# Redesigning a minibinder for a Microbulbifer thioredoxin-like protein

The target is a thiol-disulfide isomerase or thioredoxin from Microbulbifer, possibly a single domain of it.

Target sequence: MTIIRSVACLWLAAAISACSDGAGELATIDGESIEPSGKVLLVNYWAEWCKPCREEIPELNHLAGGDAGVQVVGVNYDQLPAATIAAQAAKLGIEFPVLAAEPAGRWGQPRPEVLPTTFIIGADGEWRQTLVGPQTEESLRAALKQSRL

Starting binder sequence: DDDFKELLQLFKLALHAYDNGDYYLYNYYYDEVKKMDPNVADLLDAVIKIVDDDDDDDEYLKKLREYMKDMSPSRRKKMERFLRRYRRRRRRRQ

In silico complex, binder last:
Amino acid sequence: MTIIRSVACLWLAAAISACSDGAGELATIDGESIEPSGKVLLVNYWAEWCKPCREEIPELNHLAGGDAGVQVVGVNYDQLPAATIAAQAAKLGIEFPVLAAEPAGRWGQPRPEVLPTTFIIGADGEWRQTLVGPQTEESLRAALKQSRL
Amino acid sequence: DDDFKELLQLFKLALHAYDNGDYYLYNYYYDEVKKMDPNVADLLDAVIKIVDDDDDDDEYLKKLREYMKDMSPSRRKKMERFLRRYRRRRRRRQ
């Protein structure tokens, strides 16, 4: 009787662990993962055909490179294969990690209708603000301050 | 239809800037829309003038139809879907 119950508990525990691990990490197109906890997360939705998206990329690159407390991640709006997204990101000069899949619903926010759109996620993993339209480093820092980040 | 996707996003950004009272940014996106399609820039101006009128959604879209006459049926349908959703969002904020 004890052996049968132990086997069932093992399978339940494995299933629970797998579900928990999937909620915390963000898989990137290069086969790595990002653990967002403990950092402010900027989630930037972009597409190759989106001129205002292309224009803000240098500002996002500079912010990402200059602030260890902030993580920037890109999301390709067209939901393309990883190899295609990688080629587009390289062409556009994106220097921050790009997610392998759209994180739809992860922060309780609807899929953006306007591009570019940037979500600000606090270090606690909670959504703080949605920024519609292209941002500068200055506007991003002002929004972080407004969100008490 | 990457050209229309870009045009529609610039159109949406113009309306977003207008709704926030950022009229310098509105003018920038208006000019970008106009560079791509002057009739769609006229549509943008027409939307701002009538979106708060006391029409139902069908009469609102009927008034805007002349600005979309040169669009393909697929493009017209996408624009009309957006214009209806945009108006409903504005009315909820009032």

All structures and binding outcomes here are computer predictions, and none was measured.

1. The first step made two substitutions in the binder's first helix, E to L at position 6 and L to Y at position 10. E6 had only grazed the target's W49 and K51, while L10 rested on the target's P52. Computed binding went up sharply, and the pair became the running best. L6 packed against K51 and Y10 stayed on P52, although the salt bridge from binder K5 to target D78 dropped out. Leucine may suit the greasy stem of the lysine side chain, but this step could not divide the credit.

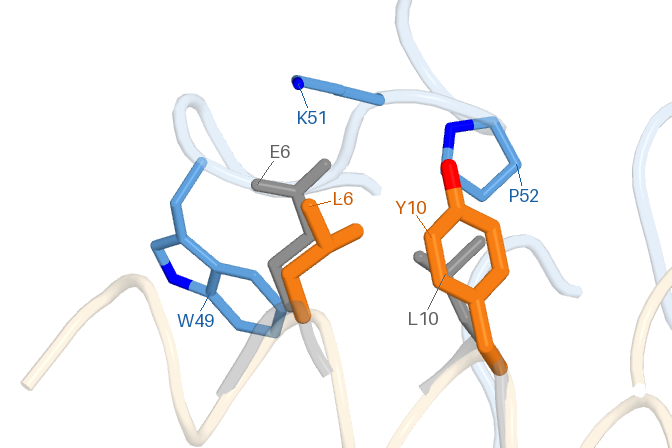
E to L at position 6 and L to Y at position 10 beside target W49, K51 and P52, with old side chains in gray, new ones in orange and target residues in blue. These views use one predicted model apiece and draw its polar contacts as dashes; a bond that most other predictions lack is treated as absent in the text.

2. Next came L to A at position 6 and R to I at position 89. L6 had been leaning on target K51, and R89, in the fifth helix, formed a salt bridge with target E113. The variant was expected to be a much weaker binder and was dropped. A6 still touched K51, as did Y10 now, but I89 had no lasting contact. The smaller nonpolar surface, the missing charge pair or both could have been responsible.

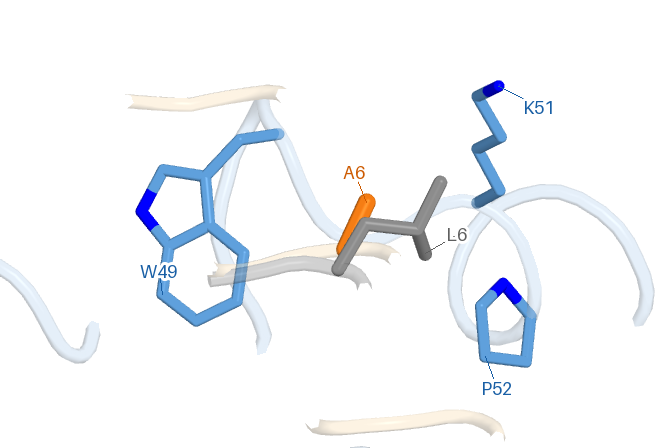
L to A at position 6, with target W49, K51 and P52.

3. This step tried L to T at position 13, where the first-helix leucine lay against the target's P52 and V114. It ranked far worse, so the leucine stayed. T13 reached V114 but not P52, and the binder settled into a different pose. Threonine is shorter and more polar, and it probably could not fill the space between those nonpolar residues.

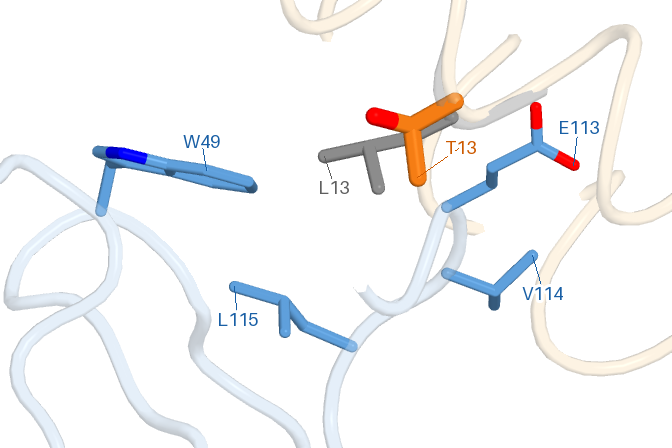
L to T at position 13, with the old binder laid onto the new pose beside target W49, E113, V114 and L115.

4. The substitution D to G at position 70 fell in a binder loop, where the aspartate had no regular contact with the target. Computed binding was essentially unchanged, and the running best stood. The glycine made no contact either, which suggests that this side chain mattered little to the interface.

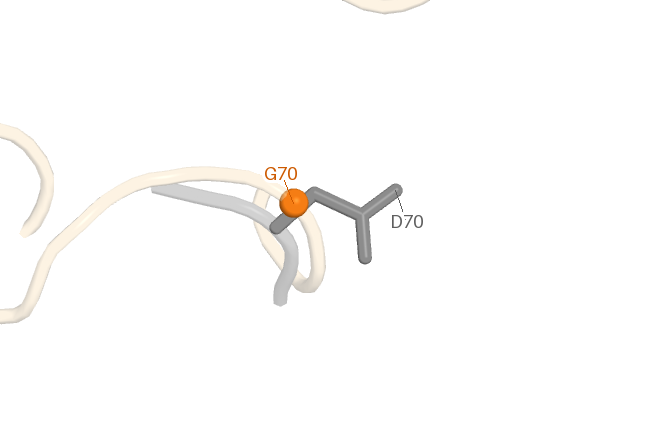
D to G at position 70, with no target residue near enough to be drawn.

5. Then came L to P at position 13, replacing the leucine that touched target P52 and V114. The change was computed to be strongly unfavorable and was discarded. No reliable bound arrangement emerged, so there were no new contacts to read. Proline lacks both leucine's reach and the backbone NH that a helix needs, so it may have disturbed the helix as well as the packing.

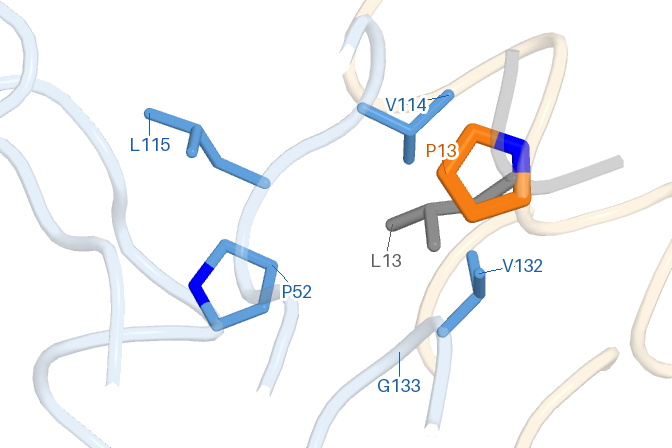
L to P at position 13, with target P52, V114, L115, V132 and G133.

6. Two substitutions went in together, Y to F at position 10 and L to R at position 13. Both old residues had touched target P52, and L13 also touched V114. Computed binding fell steeply, and neither was kept. The variant could not be placed on the target with any confidence. Putting a long, charged arginine on a nonpolar patch seems more disruptive than removing a tyrosine hydroxyl, though the two were not separated here.

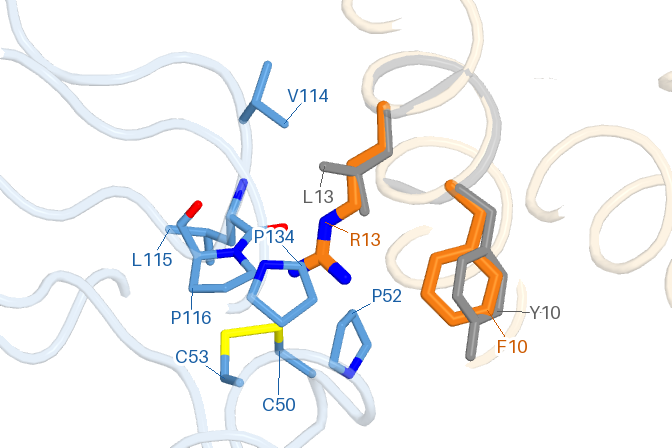
L to R at position 13 and Y to F at position 10, with the variant laid onto the earlier pose near target residues including P52, V114 and L115.

7. This step combined A to Y at position 17, in the first helix, with D to K at position 42, in the third. Neither old residue had a steady hold on the target. The design ranked better and took over as the running best, carrying both substitutions. Y17 brushed the target's V132, G133 and P134, while K42 made no regular contact. The larger ring may have extended the interface, but its contacts were faint, and the charge reversal could have contributed indirectly.

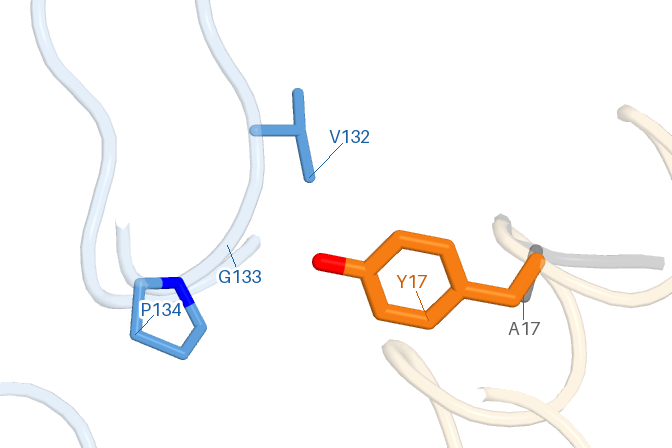
A to Y at position 17, with target V132, G133 and P134.

8. The next pair was L to M at position 13 and Y to R at position 29. In the running best, L13 packed against target V114, and Y29, in the second helix, lay on target P134. The result was predicted to be a far weaker binder and was set aside. M13 met P52 in place of V114, and R29 stayed on P134. Flexible methionine may have fitted less snugly than branched leucine, or arginine may have been a poor replacement for an aromatic ring against proline.

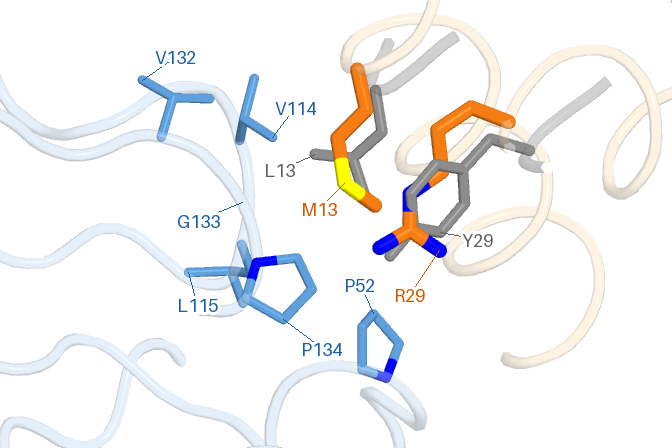
L to M at position 13 and Y to R at position 29, with target residues including P52, V114 and P134.

9. A single substitution, L to D at position 6, replaced the leucine resting on target K51. Computed binding went down by a wide margin, and L6 was retained. D6 still touched K51 and even made a hydrogen bond to its backbone, and Y10 picked up a contact with K51 too. No salt bridge to the lysine appeared, however. The likely lesson is that this spot rewards nonpolar bulk, and that a hydrogen bond did not repay the cost of pulling a carboxylate away from water.

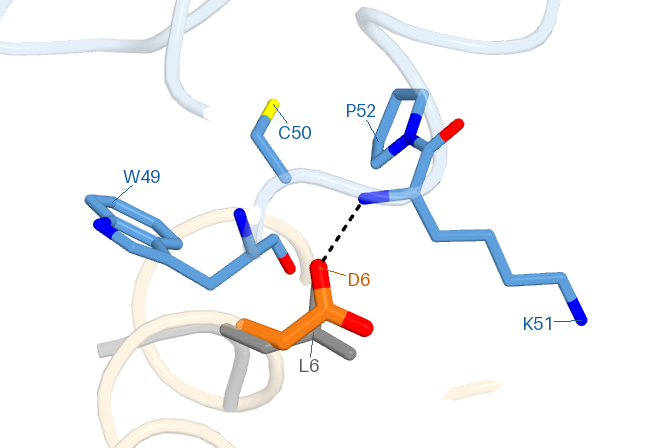
L to D at position 6, with target W49, C50, K51 and P52.

10. In the fifth helix, R to S at position 85 replaced an arginine that packed against target E113 and formed a salt bridge with it. The variant ranked about level with the running best, which kept its arginine. S85 hardly reached E113. Exposed salt bridges often contribute little, and R89 may have been enough of a partner for that glutamate.

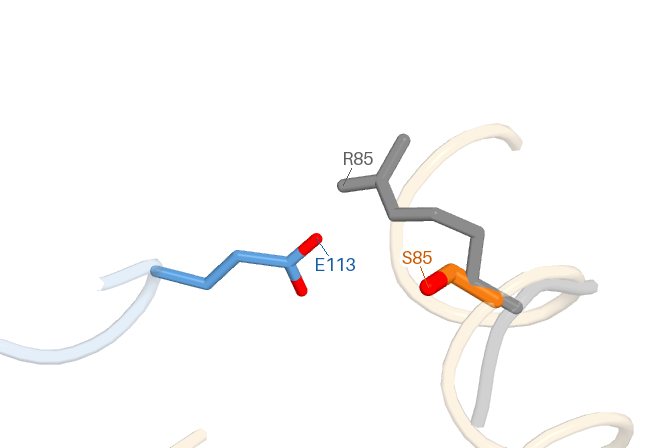
R to S at position 85, with target E113.

11. Back in the first helix, the substitution was Q to N at position 9. The glutamine had touched the target's W49, V114 and L115 and made a hydrogen bond to the L115 backbone. This change was computed to be favorable and joined the running best. N9 kept the hydrogen bond and the packing on W49 and L115, but no longer touched V114. The contacts alone do not explain the gain. Perhaps the shorter amide made the same bond with less crowding or less loss of flexibility.

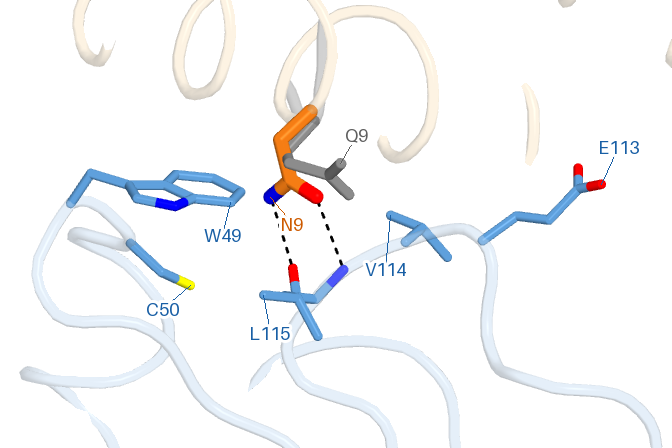
Q to N at position 9, with target W49, C50, E113, V114 and L115.

12. This step paired L to I at position 6 with N to D at position 9. L6 had packed on target K51, while N9 sat against W49 and L115 and bonded to the L115 backbone. Predicted binding went down, and the pair was not adopted. I6 shifted from K51 to W49, and D9 reproduced the asparagine's contacts. Isoleucine's different branching may have cost useful packing, or a charge at position 9 may have been costly between nonpolar residues.

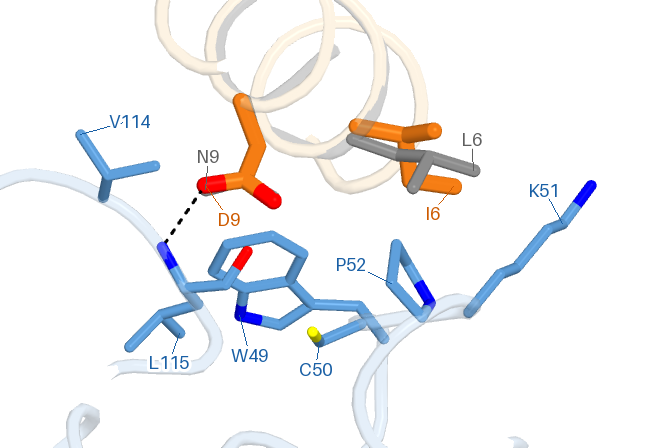
L to I at position 6 and N to D at position 9, with target residues including W49, K51 and L115.

13. Next were L to F at position 13 and R to M at position 85. L13 had been touching target P52 and V114, and R85 was paired with target E113. The design ranked worse, leaving the running best in place. F13 lost P52 but spread across V114, L115, P116, V132 and G133, while M85 touched E113 without a salt bridge. Since serine had been tolerated at position 85, the phenylalanine is the likelier cause. Its wider reach apparently did not amount to a better fit.

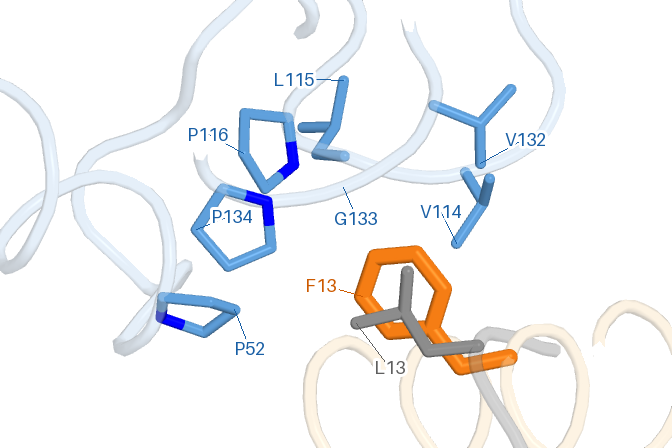
L to F at position 13, with target residues including P52, V114, L115, P116, V132 and G133.

14. Here the substitutions were K to M at position 5 and Y to F at position 10. K5 lay on target W49 and had regained its salt bridge to D78, and Y10 lay on target P52. Computed binding barely moved, and neither was carried forward. M5 and F10 preserved the packing, the salt bridge disappeared, and binder D2 came close to the similarly charged target E48. Unless opposing effects cancelled, neither the lysine's charge nor the tyrosine's hydroxyl mattered much. That also points toward R13 as the trouble in step 6.

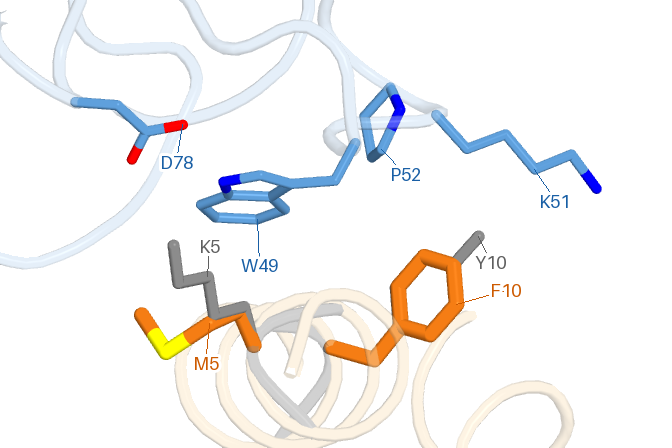
K to M at position 5 and Y to F at position 10, with target W49, K51, P52 and D78.

15. This step made the substitution Y to E at position 10, replacing the ring that rested on target P52. The variant was expected to bind about as well as the running best, which remained unchanged. E10 only skimmed K51 and P52, while binder E32 formed a salt bridge with K51. That charge pair may have offset the lost packing, or position 10 may simply be tolerant.

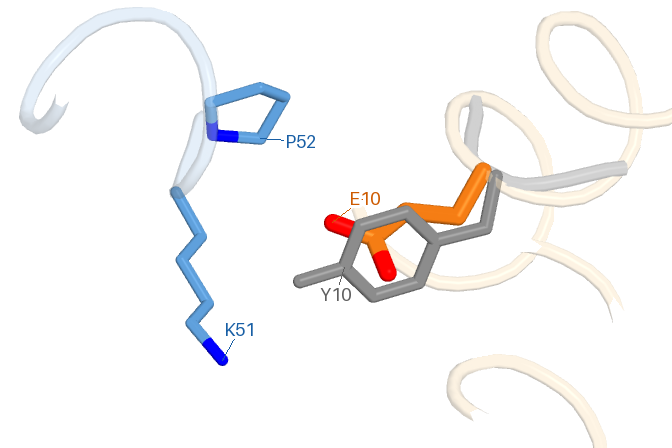
Y to E at position 10, with target K51 and P52.

The best design overall came from step 11. It ranked far better than the start, and its interface was predicted with confidence. It carried E to L at position 6, Q to N at position 9, L to Y at position 10, A to Y at position 17 and D to K at position 42.

Final binder sequence: DDDFKLLLNYFKLALHYYDNGDYYLYNYYYDEVKKMDPNVAKLLDAVIKIVDDDDDDDEYLKKLREYMKDMSPSRRKKMERFLRRYRRRRRRRQ

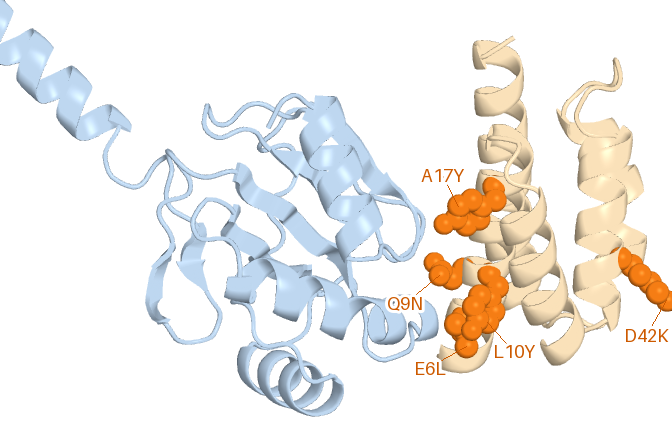
The whole final complex, with the target in pale blue, the binder in pale orange and side chains that differ from the start as orange spheres.

For this target, the predictions favor an interface carried mainly by the binder's first helix. They prefer leucine at position 6, against target K51, and at position 13, between target P52 and V114. Position 9 did best with a short, neutral amide bonded to the target's L115 backbone. Tyrosine at position 17 made a hydrogen bond to the target's V132 backbone in the final model, though its benefit was never separated from that of K42. Binder D2 and K5 on W49, K12 on E113 and V114, and H16 on V132 completed the helix's contacts, but none was tested alone.

There appears to be more freedom at binder positions 5, 10, 70 and 85. The salt bridges from K5 and R85 looked dispensable, while the value of R89's remained unsettled. The predictions argue against aspartate at position 6, and probably against shrinking or reshaping that leucine. Above all, they discourage replacing L13, since every variant that did so ranked worse, whether the new side chain was polar, charged, helix-breaking or nonpolar with a different shape.